# Substitutions in a minibinder against a bacterial peroxiredoxin

The target was a bacterial peroxiredoxin: MKNFSLLLFMGLLLLSCNQAPNQQQSIVKTESVRDGVFIHITEGFSDPHRVLMPLKMAVLMADDKDVIVYMDIHATELLMKGAKDLEFAEFESLQTYIKQLIDKKVSIYACPTCLKVAGYESSDLIAGIQLAEKEKFFNFTKGRIITLDY

The starting minibinder was: EREEVLRVLKRKARRSQDVKNFLRHLLILNPESQKRAFRILYRAIKEAKRLKRKGKSKRVKRLIRKVAKRLERELPDIVVRSFRKAEKKILA

The two are predicted to dock like this:
Amino acid sequence: MKNFSLLLFMGLLLLSCNQAPNQQQSIVKTESVRDGVFIHITEGFSDPHRVLMPLKMAVLMADDKDVIVYMDIHATELLMKGAKDLEFAEFESLQTYIKQLIDKKVSIYACPTCLKVAGYESSDLIAGIQLAEKEKFFNFTKGRIITLDY
Amino acid sequence: EREEVLRVLKRKARRSQDVKNFLRHLLILNPESQKRAFRILYRAIKEAKRLKRKGKSKRVKRLIRKVAKRLERELPDIVVRSFRKAEKKILA
């Protein structure tokens, strides 16, 4: 008789634990926060591999990450109207990747100081290239930011 | 023709940032634009030398204007702007 009453009490406790369905109520999930990739390119026509690999990376990451590309030093020359294309191994060309990035709405930033030093004006840039701004390096994503430097 | 223009511009670029900038803009041009630019400059350098040898240095100013106009028709704006800064050091 005493053991039978204890088993009933233990059974009710187990049912109470199993009947906590509020922790299993469906919650409508909001859209997840995307992480960001900041891709920095400094090389130019003298090192095609260091140009085309990061551009390919930017195209690939843009499928499900927030992506920006920042080009300074020698890389700014790649963005000029009338500039030669760049080809290497099995990569798409420079101008092909830039078009793909613009079509995907990935921002490509040129360094304003580097343009000024080289005697360029913003009107010398190909269409779709922007001048770098401090806040754009941080506000392009709401997630974590990783940087890939080439 | 290309090698002669490069030799002249590289020599003058040692003494002038304006010539150095102009040469840099030429070297980044696509192949077709670069070929056109170097042909225009080759003819201009030869004509400037001819005019100076014949004591006609005052006519070099007219040559400079003709070259700038030709570059403007056929090449990106940066090439023309950088030429205008360097033109006397290249041709005069």
């Amino acid at each position: 008789m005493k053991n039978f009453s204890l088993l009933l009490f233990m059974g009710l406790l187990l049912l109470s634990c199993n009947q906590a369905p509020n922790q299993q109520q469906s919650i409508v999930k909001t859209e997840s926060v995307r992480d960001g990739v900041f891709i920095h390119i400094t090389e130019g026509f003298s090192d095609p591999h260091r140009v085309l690999m990061p551009l390919k990376m930017a195209v690939l990451m843009a499928d499900d990450k927030d992506v920006i590309v920042y080009m300074d030093i020698h890389a700014t020359e790649l963005l000029m109207k009338g500039a030669k294309d760049l080809e290497f191994a099995e990569f798409e060309s420079l101008q092909t990747y830039i078009k793909q990035l613009i079509d995907k709405k990935v921002s490509i930033y040129a360094c304003p100081t580097c343009l000024k030093v080289a005697g360029y004006e913003s009107s010398d840039l190909i269409a779709g290239i922007q001048l770098a701004e401090k806040e754009k390096f941080f506000n392009f994503t709401k997630g974590r930011i990783i940087t890939l430097d080439y | 023709e290309r090698e002669e223009v490069l030799r002249v511009l590289k020599r003058k670029a040692r003494r002038s940032q304006d010539v150095k900038n102009f040469l840099r803009h030429l070297l980044i041009l696509n192949p077709e634009s670069q070929k056109r630019a170097f042909r225009i400059l080759y003819r201009a350098i030869k004509e400037a030398k001819r005019l100076k040898r014949k004591g006609k240095s005052k006519r070099v100013k007219r040559l400079i204007r003709k070259v700038a106009k030709r570059l403007e028709r056929e090449l990106p704006d940066i090439v023309v702007r950088s030429f205008r800064k360097a033109e006397k050091k290249i041709l005069a």

All structures and binding outcomes here were computed, and no affinity measurement backs them.

## Candidate 1: P76A

P76, in a binder loop, only grazed target K81 and G82. With P76A, the complex was predicted to be looser than with the starting design, which remained the current lead.

A76 brushed K81 alone, and binder H25 lost its hydrogen bond to target Y120. The proline ring may have helped hold the loop in shape, although such small contact changes did not establish a cause.

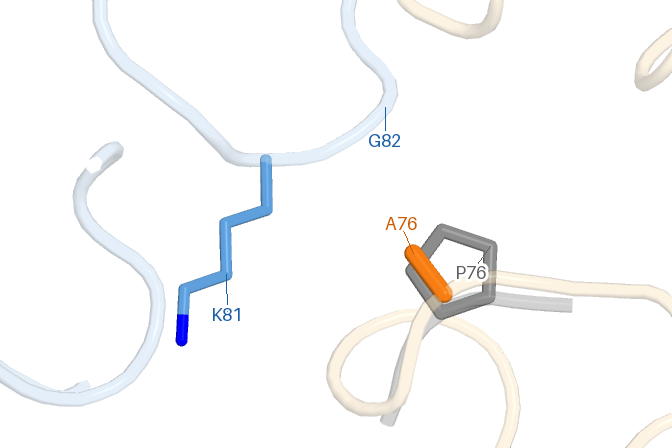
P76A beside target K81 and G82, with the old side chain in gray, the new one in orange and target residues in blue. Each close-up shows one of several predicted models, with close polar atoms joined by dashes; some don't hold up in repeat predictions, and the text doesn't count them.

## Candidate 2: N21R

N21, on the binder's second helix, made only glancing contact with target A118. The N21R variant gained predicted affinity and became the current lead.

R21 hydrogen-bonded to the backbone of target V117 and lay against A118 and G119. Arginine's length probably let it cover these small residues and reach a backbone that asparagine could not. The bond from binder H25 to target Y120 disappeared here too, so losing it did not rule out an improvement.

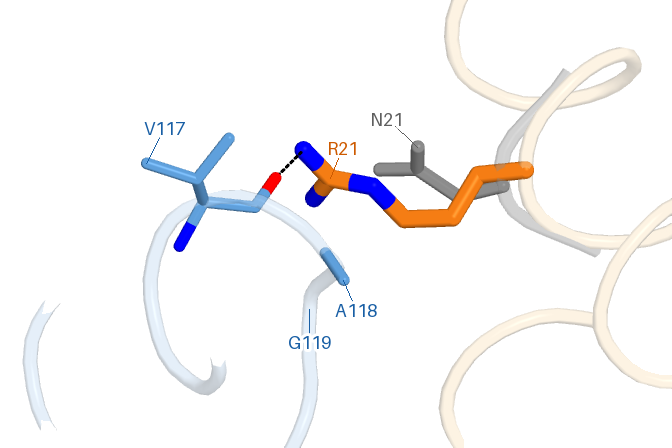
N21R with target V117, A118 and G119.

## Candidate 3: D18E/R21N

On the same helix, binder D18 had no lasting contact with the target, while R21 engaged target V117, A118 and G119. Predicted affinity following D18E/R21N turned out lower, and the current lead was kept.

E18 found no partner either, and N21 went back to skimming A118. Binder R24 and H25 picked up contacts with target A118 and G119, respectively, which apparently did not compensate. Since N21R alone had helped, its reversal was the likelier cause, though D18E was not tested separately.

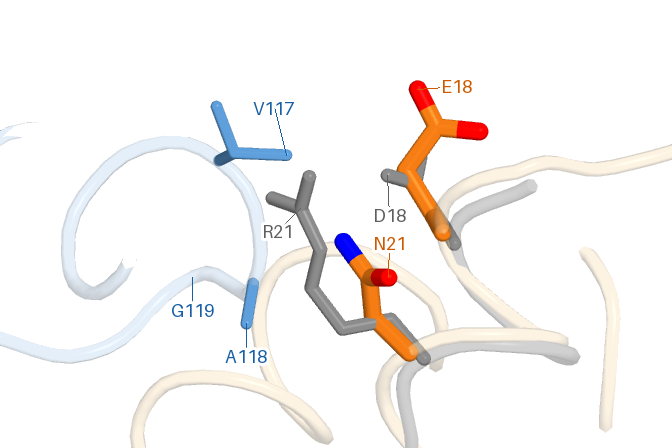
D18E/R21N near target V117, A118 and G119.

## Candidate 4: I28E

I28, near the end of the binder's second helix, nestled against target F45, E77 and M80 and formed a main-chain hydrogen bond with K84. The binder carrying I28E fell far short of the current lead in predicted binding and was dropped.

E28 kept the contacts with F45, E77 and K84 and added a hydrogen bond to target Y120, but it lost M80 and brought its negative charge close to that of E77. Binder R21 also came away from target A118 and G119, and H25 lost a hydrogen bond to the A118 backbone. Charge repulsion and poorer hydrophobic packing probably outweighed the new bond.

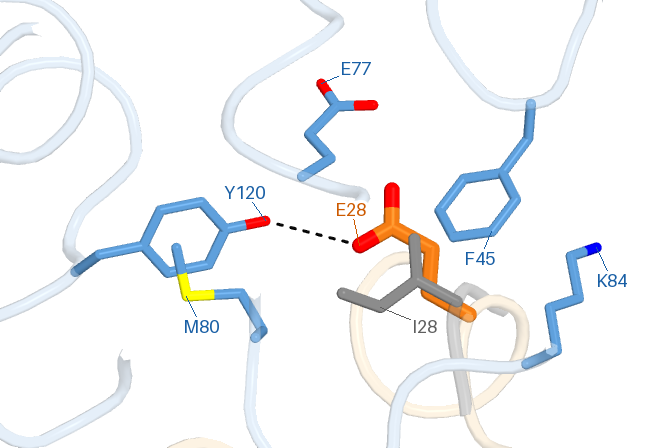
I28E among target F45, E77, M80, K84 and Y120.

## Candidate 5: N30P/S33L/R53K

N30, in the binder loop after the second helix, hydrogen-bonded to the backbone of target G82 through both its main chain and its side chain. S33 and R53, on the third helix, had no persistent target contacts. With N30P/S33L/R53K, the modelled complex was much looser than with the current lead, which stayed in place.

P30 rested on target K84 without bonding to G82, while L33 and K53 made no stable contact. Binder R81 lost its packing and salt bridge with target E121, although R21 gained a bond to the target K116 backbone and R24 a contact with A118. Proline has neither a backbone NH nor a polar side chain, making N30P the most plausible cause, but the three effects could not be separated.

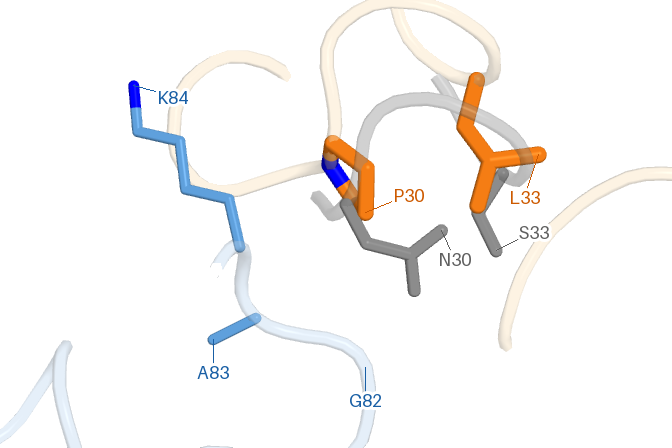
N30P and S33L near target G82, A83 and K84.

## Candidate 6: I28W/L29W/P76E

Binder I28 sat against target F45, E77 and M80. In the binder's loops, L29 lightly touched target G82, A83 and K84, and P76 grazed K81 and G82. The I28W/L29W/P76E variant lost a great deal of predicted affinity and was set aside.

No reliable bound arrangement emerged, so there were no new contacts to interpret. Adjacent tryptophans may have crowded the site, and removing the proline may have added to the damage.

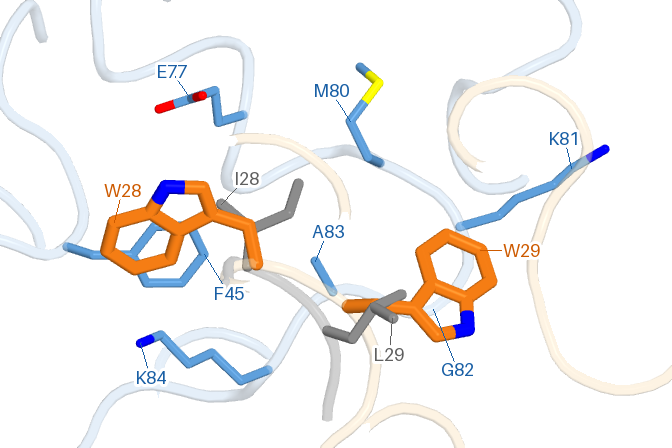
I28W and L29W laid onto the earlier design's pose, with target F45, E77, M80 and K81 through K84.

## Candidate 7: R81Y

R81, on the binder's fifth helix, lay against target E121 and formed salt bridges with E121 and D124. Predicted affinity following R81Y was far lower, leaving the current lead unchanged.

The variant could not be placed on the target with confidence. Because this substitution came alone, it showed how sensitive the position was. Tyrosine lacks arginine's positive charge and flexibility, and probably could not satisfy the neighbouring carboxylates.

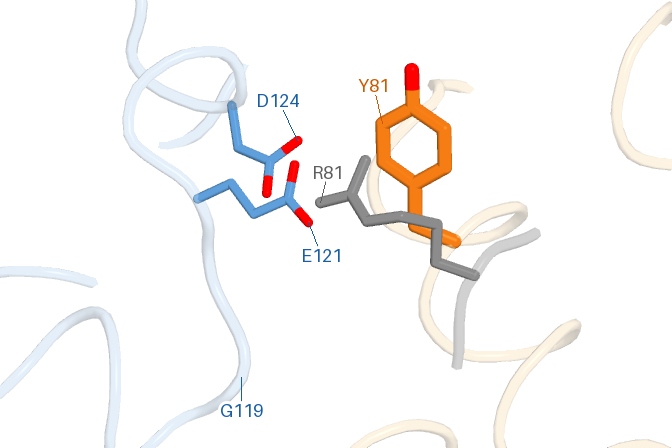
R81Y with target G119, E121 and D124.

## Candidate 8: R21Y/L29Y

Binder R21 bonded to the target V117 backbone and covered A118 and G119, while L29 skimmed target G82, A83 and K84. Carrying R21Y/L29Y, the binder was predicted to underperform the current lead by a wide margin, and neither substitution was retained.

Again the prediction gave no trustworthy binding mode. Rigid rings may have fitted these backbone-rich surfaces poorly, but the loss could not be assigned to either tyrosine.

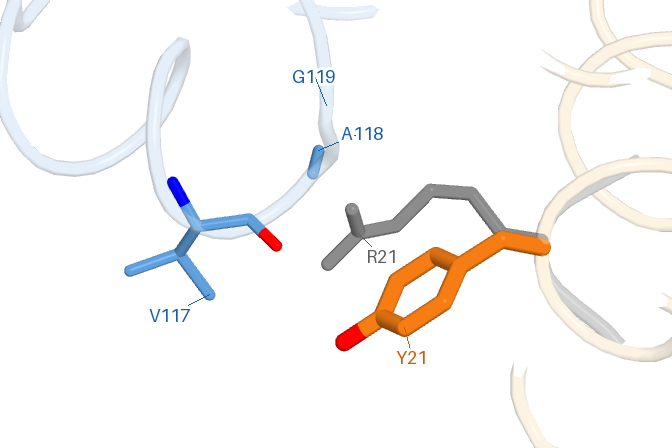
R21Y laid onto the earlier design's pose, beside target V117, A118 and G119.

## Candidate 9: R21A/I28R

Binder R21 lay along target V117, A118 and G119, and I28 met target F45, E77 and M80. The complex with R21A/I28R was predicted to be looser than with the current lead, so the pair was discarded.

A21 no longer held any target residue. R28 kept F45, E77 and the main-chain bond to K84 and formed a salt bridge with E77, but lost M80. Binder P76 settled against target K81, while H25 lost its bond to the A118 backbone. The favourable charge pairing apparently could not repay the combined losses at positions 21 and 28.

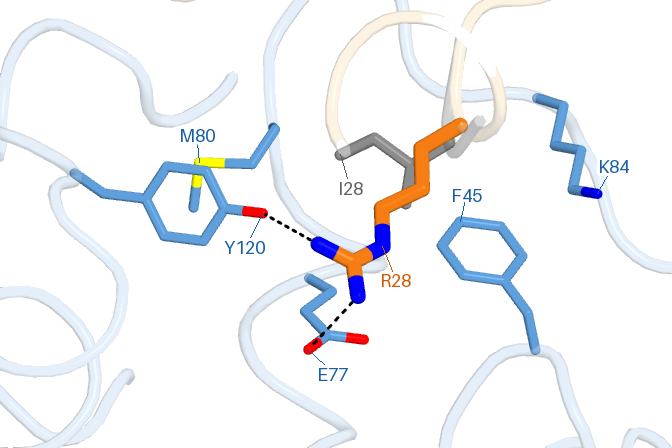
I28R among target F45, E77, M80, K84 and Y120.

## Candidate 10: S33Y/I78L

Binder S33 had no regular partner on the target, and I78, on the fifth helix, leaned on target Y120. The S33Y/I78L variant gained predicted affinity and took over as the current lead, with R21 still in place.

Y33 lay against target G82, and L78 reached M80 and D124 as well as Y120. Binder H25 also gained contact with target G119, and N30 with K84. A glycine leaves room for a ring to approach the backbone, and leucine, branching farther out than isoleucine, may have fitted better between M80 and Y120. Either or both could have produced the gain.

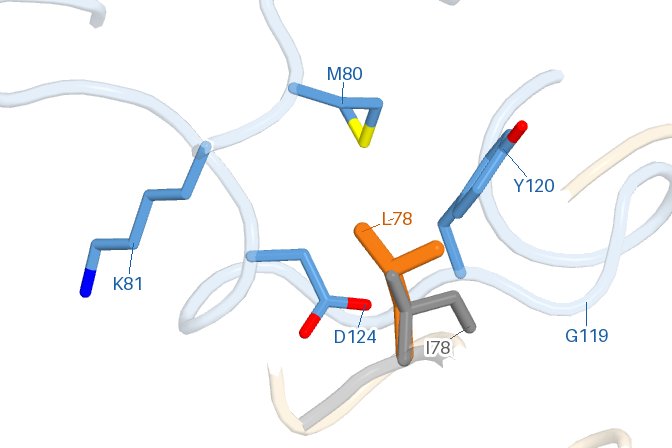
I78L with target M80, K81, G119, Y120 and D124.

## Candidate 11: K56L/L78F/K88L

Binder L78 contacted target M80, Y120 and D124, whereas K56 in a loop and K88 on the fifth helix had no sustained target contact. Predicted affinity following K56L/L78F/K88L came out higher, and all three substitutions passed into the current lead.

F78 had the same partners as L78, and neither new leucine engaged the target, so the contacts did not explain the gain. The larger ring may have filled the space beside M80 and Y120 more fully, but indirect effects from the leucines remained possible.

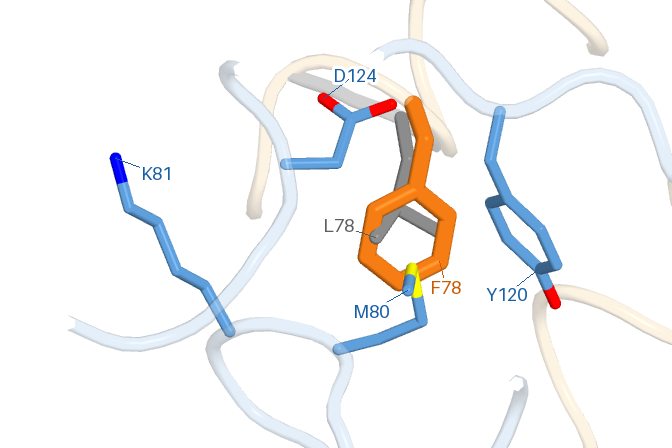
L78F with target M80, K81, Y120 and D124.

## Candidate 12: R21K/I28T/Y33W

In the current lead, binder R21 engaged target V117, A118 and G119, I28 touched Y120 as well as F45, E77 and M80, and Y33 covered G82. The binder carrying R21K/I28T/Y33W trailed that design in predicted binding and was not carried forward.

K21 preserved the hydrogen bond to V117 but not the packing against A118 and G119. T28 retained F45, E77 and the bond to K84 while losing M80 and Y120, and W33 still lay on G82. Hydrogen bonds thus survived while packing shrank, suggesting that surface coverage mattered at position 21, position 28 or both.

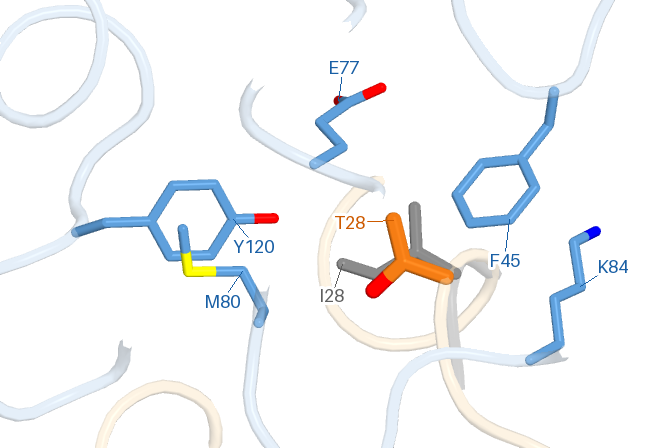
I28T among target F45, E77, M80, K84 and Y120.

## Candidate 13: R21Y/L29F/F78R

Binder R21 ran along target V117 through G119, L29 brushed G82 through K84, and F78 sat against M80, Y120 and D124. With R21Y/L29F/F78R, the predicted complex was far looser, and the current lead stood.

Y21 kept the bond to the V117 backbone and lay on V117 and A118, but both it and binder H25 lost contact with G119. F29 made only faint contacts, now including target K81. R78 still met M80 and Y120 and bonded to the K81 backbone, yet lost D124 despite their opposite charges. Placing a charge in this largely hydrophobic spot may have been costly, although aromatic rings at both 21 and 29 had also fared badly without F78R.

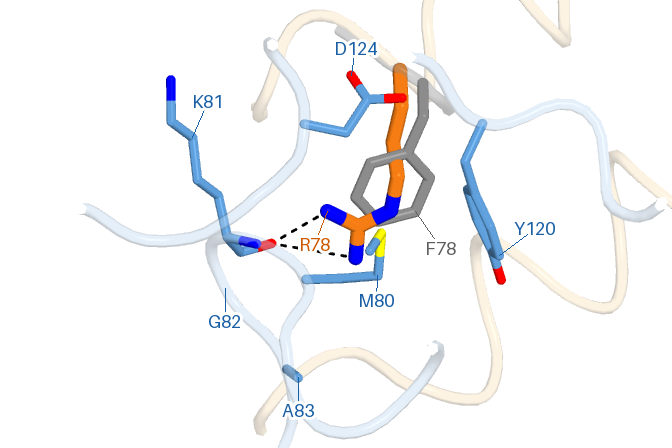
F78R with target M80, K81, G82, A83, Y120 and D124.

## Candidate 14: H25F/P76F/R81K

H25, on the binder's second helix, bonded to the target A118 backbone and rested on G119 and Y120. Binder P76 grazed target K81 and G82, and binder R81 bridged target E121 and D124. The H25F/P76F/R81K variant lost much predicted affinity and did not replace the current lead.

F25 kept the packing but could not form the hydrogen bond, and F76 pressed more closely on target K81 and G82. The binder's new K81 paired with E121 alone. Binder R21 gained a bond to the A118 backbone, while N30 lost its side-chain bond to G82. The lost polar contacts probably outweighed the added packing, though no single substitution could be blamed.

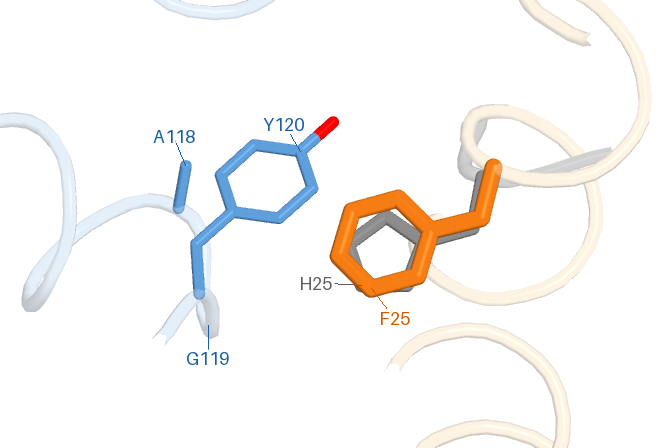
H25F beside target A118, G119 and Y120.

## Candidate 15: R15K

R15, on the binder's first helix, had no consistent contact with the target. Predicted affinity following R15K was essentially unchanged, and the current lead kept its arginine.

K15 did not engage the target either. Exchanging one positive side chain for another away from the interface would be expected to matter little.

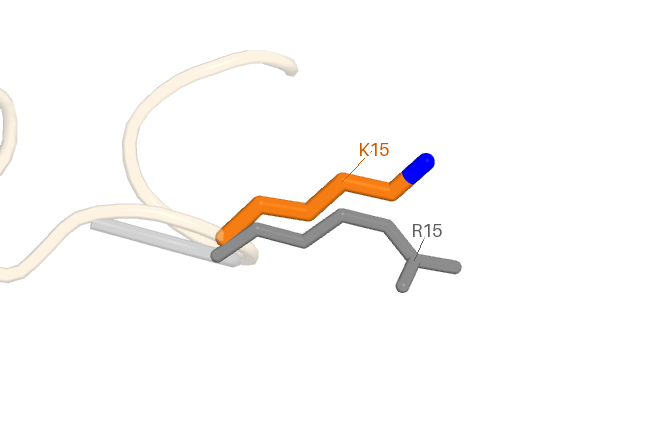
R15K, with no target residue close enough to be drawn.

## The final design

The best design overall was candidate 11, which carried N21R/S33Y/K56L/I78F/K88L relative to the start. It was predicted to bind far better than the starting design, with a confidently modelled interface.

Its sequence was: EREEVLRVLKRKARRSQDVKRFLRHLLILNPEYQKRAFRILYRAIKEAKRLKRKGLSKRVKRLIRKVAKRLERELPDFVVRSFRKAELKILA

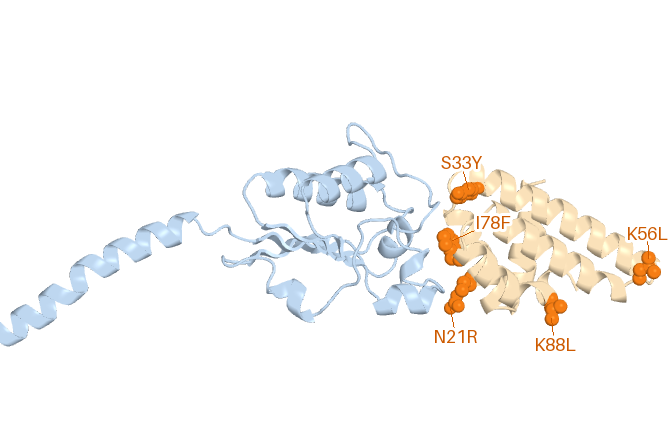
The final complex, with the target in pale blue, the binder in pale orange and side chains that differ from the start as orange spheres.

## What the predictions favored against this target

The predictions favored hydrophobic side chains at binder positions 28 and 78, both against target M80 and Y120. Isoleucine at 28 also covered F45 and E77, and every replacement with a reliable pose lost M80. At 78, leucine and then phenylalanine accompanied gains, though neither was tested alone.

Around them, the favored residues matched the target's exposed backbone and acidic groups. Arginine at binder position 21 gave the only gain traced to a single substitution, combining a bond to target V117 with coverage of A118 and G119. Binder H25 and N30 bonded to the backbones of target A118 and G82, Y33 covered G82, and the main chain at 27 and 28 held target K84. Binder R24 paired with target E77, and binder R81 with E121 and D124.

Single substitutions argued against glutamate at binder position 28, tyrosine at 81 and alanine at 76. Combined ones cautioned, less firmly, against other replacements at 21 and 28, aromatic rings at 29, proline at 30, phenylalanine at 25, arginine at 78 and lysine at 81. A new hydrogen bond or salt bridge did not rescue predicted binding in candidates that also gave up established packing.